# Reshaping a nanobody's interface with a cobalamin adenosyltransferase-like protein

Target sequence: MPSAGGSCIGLETEALIAGRLVRLPKHSPVIEFYGVLEEAEALIARARVQLEPRDPGLAERLYKLQRAVRLLPGVLAGSVDPREPLRFIEEAGEGLEQPSGWSLTGCTPEDPDIVLAMTRLRAGDRLVARAHSEGVIPRDMAQLLSVLLERASYTLYTIHWSLCAKAPASQKLTARSILELA

Starting nanobody: EVQLQASGGGFVQPGGSLRLSCAASGYTFSSYAMGWFRQAPGKEREFVSAISNDSGGSTYYADSVKGRFTISRDNSKNTVYLQMNSLRAEDTATYYCAPILHGFLDSSYYDYDYWGQGTQVTVSS

A model of the two together, with the target as the first chain:
Amino acid sequence: MPSAGGSCIGLETEALIAGRLVRLPKHSPVIEFYGVLEEAEALIARARVQLEPRDPGLAERLYKLQRAVRLLPGVLAGSVDPREPLRFIEEAGEGLEQPSGWSLTGCTPEDPDIVLAMTRLRAGDRLVARAHSEGVIPRDMAQLLSVLLERASYTLYTIHWSLCAKAPASQKLTARSILELA
Amino acid sequence: EVQLQASGGGFVQPGGSLRLSCAASGYTFSSYAMGWFRQAPGKEREFVSAISNDSGGSTYYADSVKGRFTISRDNSKNTVYLQMNSLRAEDTATYYCAPILHGFLDSSYYDYDYWGQGTQVTVSS
């Protein structure tokens, strides 16, 4: 939540949006977008800290995604070159085998946070679309942010896939597991 | 390590001029907008001015300095500048520079370790 900066009612705040200084109400889809990014960043951080002792390589990839997510508000503001978070996203996924399907959440203690962070980024993508439809951000900014969010979300899914591929067979749940009779 | 070195402050009479410089290192300077902030004793740090990282160099100013201060940058020198004209006693403060990582200009969105030492500007007769 942004600070009101001393407003007596606190229902609006000033921010840079797509290169312009604007006043935003607290119910703006942009404010909601910042909120879901904070949630995703916190989830990535928790997964990263827990994973680091067992898989420092995957933890470093999560850290790069955490950095990228932290910069997305600056991209929306027009204050951060989008190539910076894109580079972190691409580096986070570099060298990982691409998923050939999907698997159930929960193969390791860290995995639910990774998947939940992915869902928060997808919610952010919907909020970006809403911000554009409400005239708060221009189409080219909405498209740019959507690309960044989709790539970050996919990279989180790729890390989830990689993590679950290493899990013991008793912990590997698949879409087929949902269909099987007890 | 990220370093932000502001300089160019000093003592000046009301109506005078100063030019501040901020040399940045340890990160990709050209990828981020830059801002000037100031803090007077006993007051909260406040936004002064910002300049985007794009080729057009869009600029933004707090109402209190609009028309008197001009921000600029030289990406080849990793430096942002603040030309301060028509200085007033109320401009007396320590001035800080910083990259802008999000769209919020309120200093409460920055950790206390984010800032360098700044440069003192004192406007007095």

The target is a cobalamin adenosyltransferase-like domain-containing protein from Pyrodictiaceae, and the binder is a 125-residue nanobody. Numbering runs sequentially along each chain, without an antibody scheme. Nothing here is measured: structures and binding effects alike are computed predictions.

The nanobody's first binding loop, CDR1, lies along target loop residues S79 to D81, beside helical L71 and E84. Its third loop, CDR3, reaches from target S79 to helical Y34 and strand residues A15 and L16. Framework residue Y60 meets target L16 and G19.

Each round mutates the best design so far, called the parent.

## CDR1 and CDR3 across the site

Round 1 pairs Y32Q with I100L. Binder Y32 rests against target L71 and V80 and hydrogen-bonds to E84, while binder I100 touches target S79 and bonds to it through its own backbone. Does the pair weaken binding?

Result: Yes, predicted binding is far weaker. No reliable pose emerges. Losing the aromatic ring may matter, but the mutations cannot be judged separately.

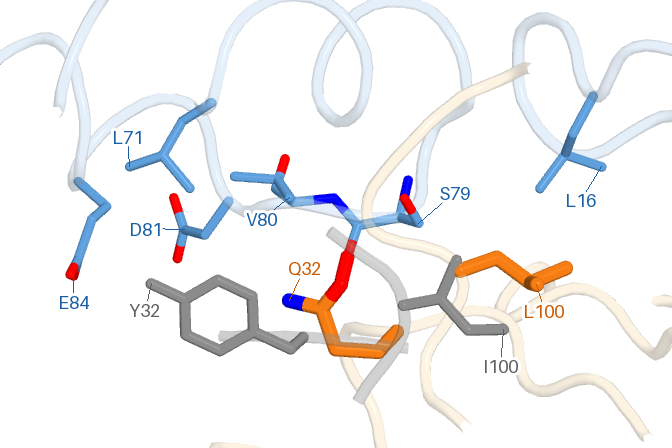
Y32Q and I100L near target L71, S79, V80 and E84, with old side chains gray, new ones orange and target residues blue. Each close-up shows one of several predicted models, with close polar atoms joined by dashes; the text counts only contacts that most of the models share.

Round 2 tries G103L. Binder G103 shares a backbone hydrogen bond with target L16. Does the nanobody become less sticky?

Result: Yes, it is modelled as less sticky. Leucine keeps the bond and adds contacts with target Y34, P73, L76 and A77. Fitting that bulk may cost more than the contacts repay.

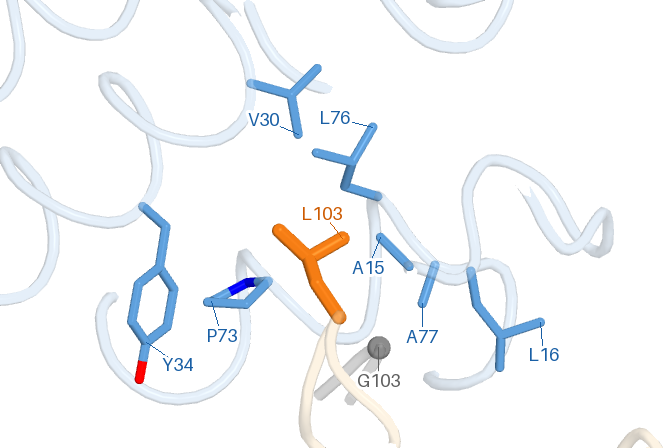
G103L among target L16, Y34, P73, L76 and A77.

Round 3 combines S31D and S52G. Binder S31 bonds backbone to backbone with target D81 and touches E84; S52, in CDR2, has no steady contact. Is the change favorable?

Result: No, the prediction is strongly unfavorable. The nanobody cannot be placed with confidence. Aspartate could be repelled by acidic D81 and E84, though S52G may contribute.

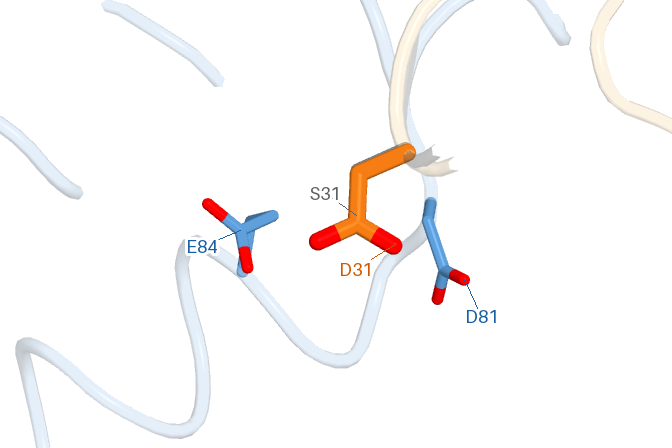
S31D laid onto the parent's pose, beside target D81 and E84.

Round 4 makes Y32D and D106T. Binder Y32 contacts target L71, V80 and E84, while D106, in CDR3, has no consistent partner. Is this a weaker binder?

Result: Yes, much weaker in the model. The pose is uncertain. A charge beside greasy residues and a glutamate seems a poor match, but D106T is not tested alone.

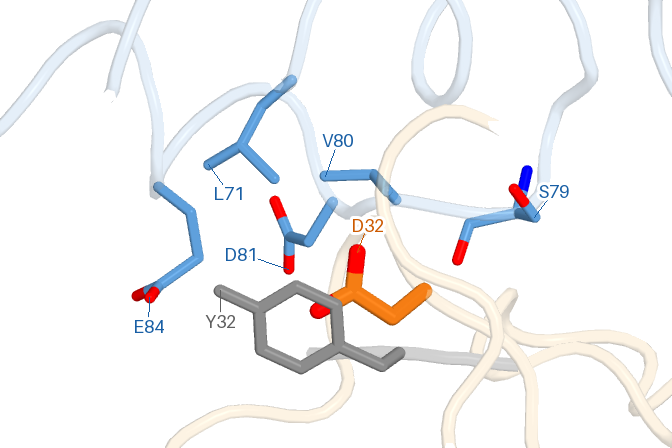
Y32D laid onto the parent's pose, near target L71, V80 and E84.

Round 5 tries I100V, shortening the binder side chain that lies against target S79. Does stickiness drop?

Result: Yes, predicted stickiness drops. Valine still touches S79, but the backbone hydrogen bond disappears. Isoleucine's extra carbon may help hold the loop in bonding position.

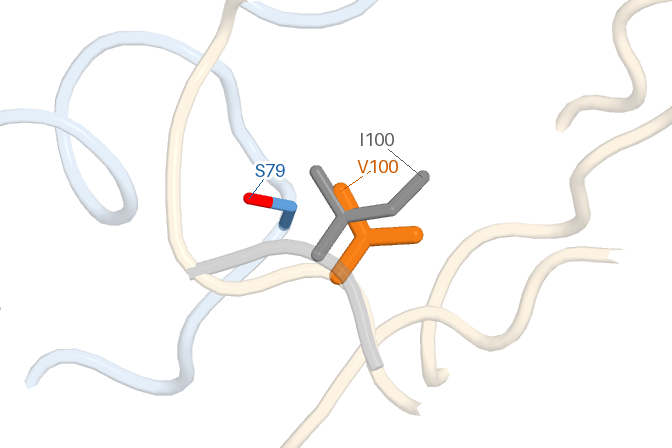
I100V beside target S79.

Round 6 joins L105R and Y109F in CDR3. Binder L105 leans on target L16, and binder Y109 only grazes target P2 and S3. Does the pair help?

Result: No, it is computed to be very harmful. No trustworthy pose remains. Arginine may suit hydrophobic L16 poorly, although either mutation could be responsible.

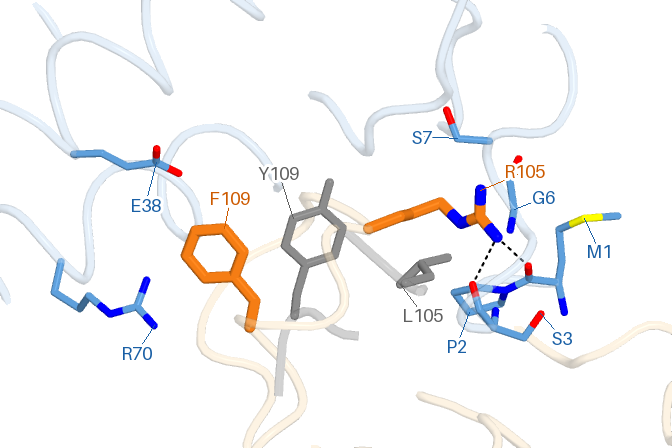
L105R and Y109F with target P2, S3, E38 and R70.

Round 7 makes S31G, removing the binder side chain that touches target E84. Is binding weaker?

Result: Yes, it is predicted to weaken. The backbone bond to target D81 survives, but the E84 contact goes, as does binder I100's bond to target S79. Glycine's flexibility may loosen both loops.

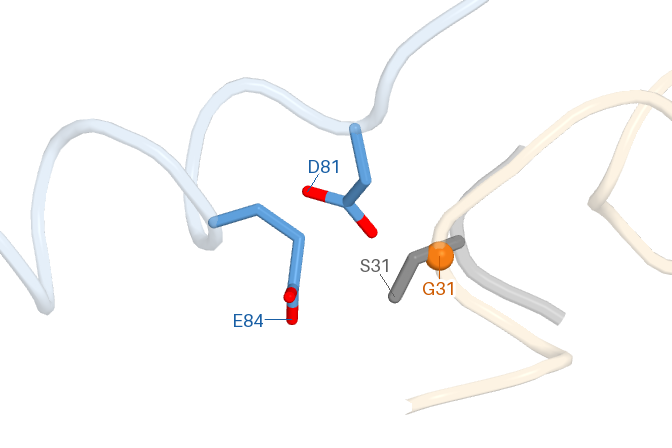
S31G beside target D81 and E84.

Round 8 tries G103S, at the binder glycine whose backbone pairs with target L16. Is the nanobody less sticky?

Result: No, it is modelled as about equally sticky, and the parent stays. Serine keeps the backbone bond, touches target L16 and A77, and hydrogen-bonds to Y34. Binder H102 also gains contact with target Y34 and P73. A small residue seems to fit, though burying its hydroxyl may offset the gains.

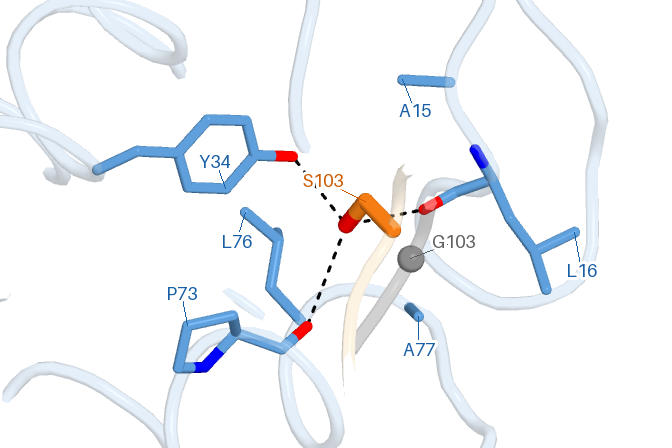
G103S near target L16, Y34, P73 and A77.

## Around the target's S79 loop, and outer CDR3

Round 9 combines Y32F and Y112F, removing a hydroxyl from each. Binder Y32 touches target L71 and V80 and bonds to E84; Y112, in CDR3, has no steady contact. Is this favorable?

Result: Yes, the prediction is favorable, and both mutations enter the parent. F32 lies against target V80 and E84, while F112 still lacks a partner. Binder S31 now hydrogen-bonds to E84, and binder H102 meets target Y34 and P73. Serine may take over the tyrosine's polar role, but this round alone cannot assign credit.

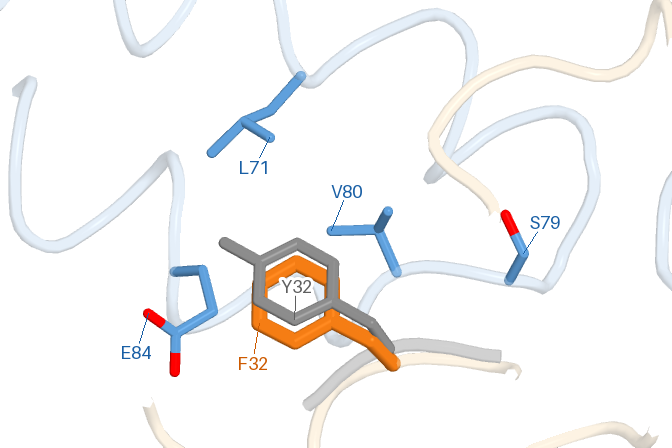
Y32F among target L71, S79, V80 and E84.

Round 10 makes A33S and Y109R. Binder A33 touches target S79 and pairs with its backbone; binder Y109 brushes target P2, E38 and R70. Does binding weaken?

Result: Yes, computed binding is weaker. S33 adds a hydrogen bond to the S79 backbone and R109 bonds to target T13, while binder F32 and L105 reach target L71 and L16 respectively. However, binder I100 loses its S79 bond and H102 its packing. Those losses may outweigh the gains, whichever mutation causes them.

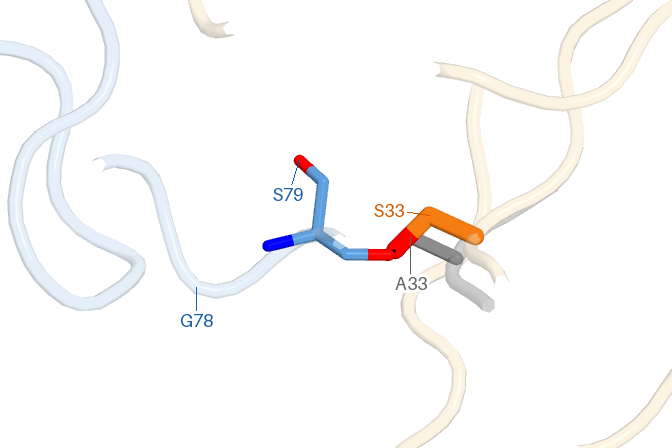
A33S beside target G78 and S79.

Round 11 tries L101W. In this parent, binder L101 shares a backbone hydrogen bond with target G74. Does the nanobody lose stickiness?

Result: Yes, it is expected to be less sticky. Tryptophan contacts target R70, and binder F32 and L105 again reach target L71 and L16, but the G74 bond is gone. The large ring may displace the backbone.

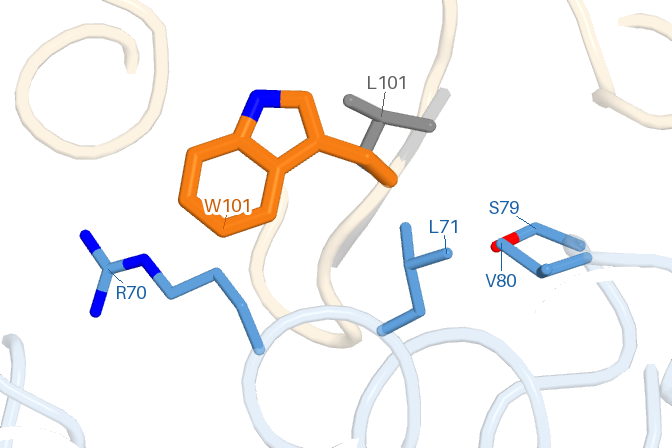
L101W near target R70, L71, S79 and V80.

Round 12 makes S108D, at a CDR3 position with no steady target contact. Is it a favorable change?

Result: Yes, predicted binding improves, and D108 is carried forward. Aspartate has no steady partner either, so contacts do not explain the gain. Loop shape or longer-range electrostatics might.

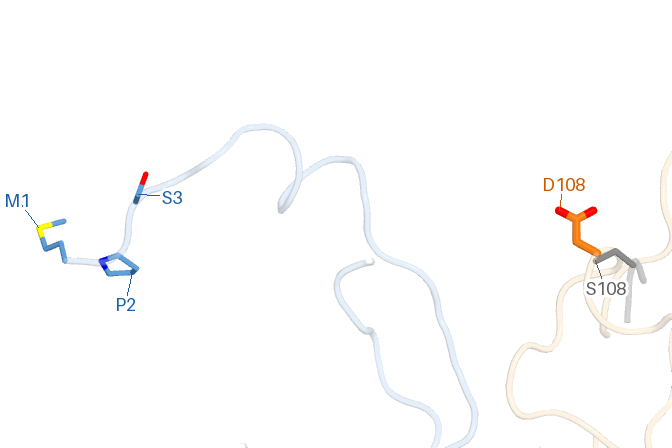
S108D with target M1, P2 and S3.

Round 13 tries F32Y, restoring the hydroxyl on the binder ring that touches target V80 and E84. Is the binder weaker?

Result: Yes, weaker in the model. Tyrosine keeps both contacts and regains its E84 hydrogen bond, while binder Y60 loses contact with target L21. This isolates a preference for phenylalanine, perhaps because the bond does not repay stripping water from the hydroxyl.

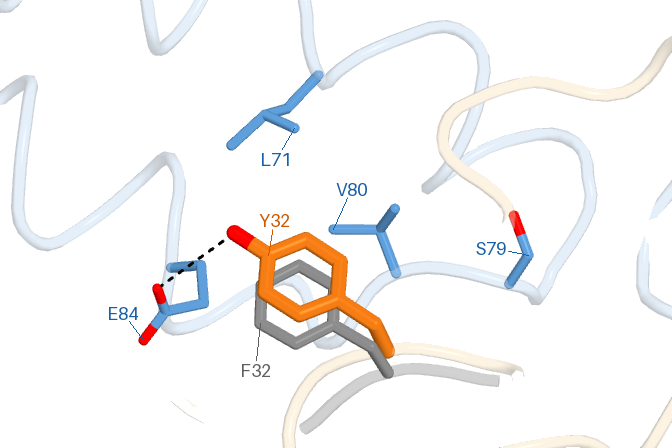
F32Y among target L71, S79, V80 and E84.

## CDR3 between the target's strands and helices

Round 14 makes F104L. Binder F104 sits against target T13, A15, I31 and Y34. Does the nanobody become less sticky?

Result: No, it is predicted to be stickier, and L104 joins the parent. Leucine retains only the A15 and Y34 contacts. The smaller hydrophobic group may settle between strand and helix with less strain.

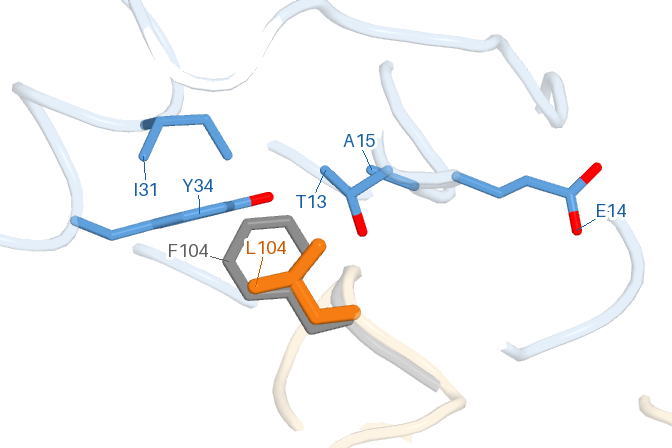
F104L among target T13, A15, I31 and Y34.

Round 15 tries L104H, replacing the binder leucine that touches target A15 and Y34. Is that favorable?

Result: No, the computed effect is unfavorable. Histidine touches the same residues, suggesting that a polar ring suits this patch less well than a compact hydrocarbon.

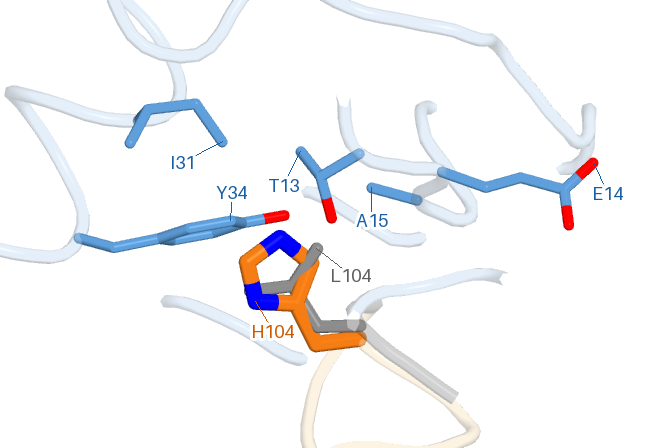
L104H near target A15, I31 and Y34.

Round 16 makes L101M, where the binder's backbone pairs with target G74. Is binding weaker?

Result: Not weaker, just about equivalent in the prediction, so the parent stays. Methionine preserves the bond that tryptophan loses, so backbone placement may be what counts here.

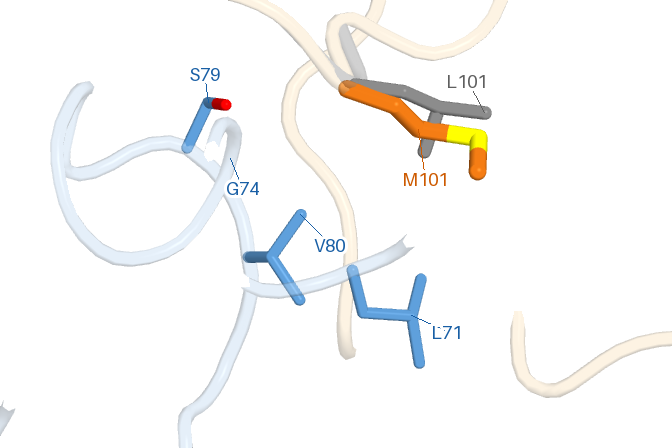
L101M near target L71, G74, S79 and V80.

Round 17 combines S31D and G103Q. Binder S31 hydrogen-bonds to target D81 and E84, and binder G103 to target L16. Does stickiness fall?

Result: Yes, modelled stickiness falls sharply. There is no dependable pose. Repulsion at 31 and crowding at 103 would both fit earlier rounds, but neither is isolated.

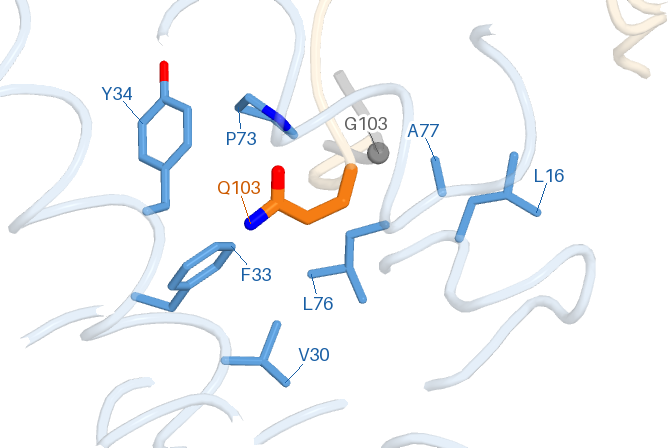
G103Q among target L16, Y34, P73, L76 and A77.

Round 18 tries L105I. In this parent, binder L105 only skims target L21. Does the swap help?

Result: No, it is predicted to hurt. Isoleucine skims L21 too, so the contacts offer no explanation. Branching nearer the backbone might disturb the loop.

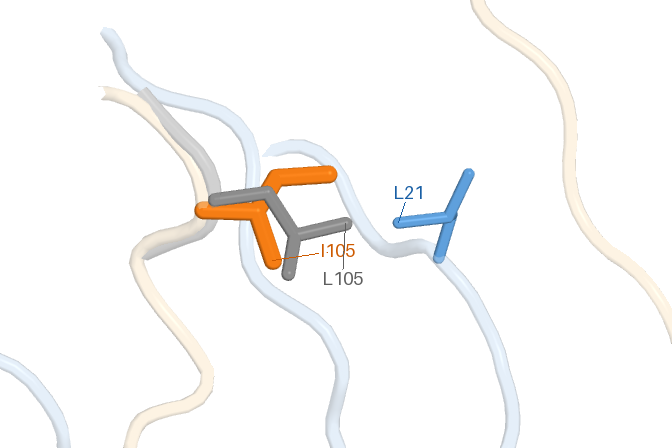
L105I beside target L21.

## What the target wants from a binder

The best design carries Y32F, F104L, S108D and Y112F. Its modelled interface is confident, and it is predicted to bind far better than the starting nanobody.

Final sequence: EVQLQASGGGFVQPGGSLRLSCAASGYTFSSFAMGWFRQAPGKEREFVSAISNDSGGSTYYADSVKGRFTISRDNSKNTVYLQMNSLRAEDTATYYCAPILHGLLDSDYYDFDYWGQGTQVTVSS

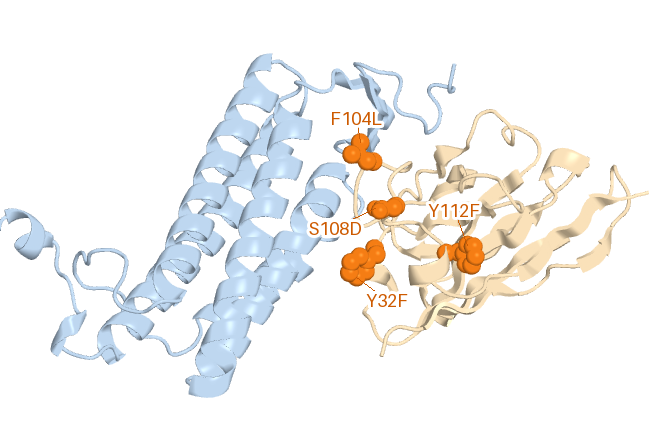
The final complex, with the target pale blue, the binder pale orange and side chains that differ from the start as orange spheres.

The predictions favor an interface built on backbone hydrogen bonds: binder S31 to target D81, A33 and I100 to target S79, L101 to target G74, and G103 to target L16. Around these, binder Y60 rests on target L16 and G19, and binder H102 on target Y34 and P73.

In CDR1, they favor serine at 31 to bond with target E84, phenylalanine at 32 against target V80, and, less certainly, alanine at 33. In CDR3, they favor isoleucine at 100, leucine or methionine at 101, glycine or serine at 103, and leucine at 104 against target A15 and Y34. Leucine at 105 and aspartate at 108 are preferred for unclear reasons, and F112 is never tested alone.

They disfavor glycine at 31, tryptophan at 101, bulk at 103 and histidine at 104. Aspartate at 31 or 32, near the target's acidic residues, also looks risky, though that evidence comes only from paired mutations. Extra contacts alone are a poor guide here: predicted binding appears to depend more on side chains that fit comfortably and leave the backbone bonds intact.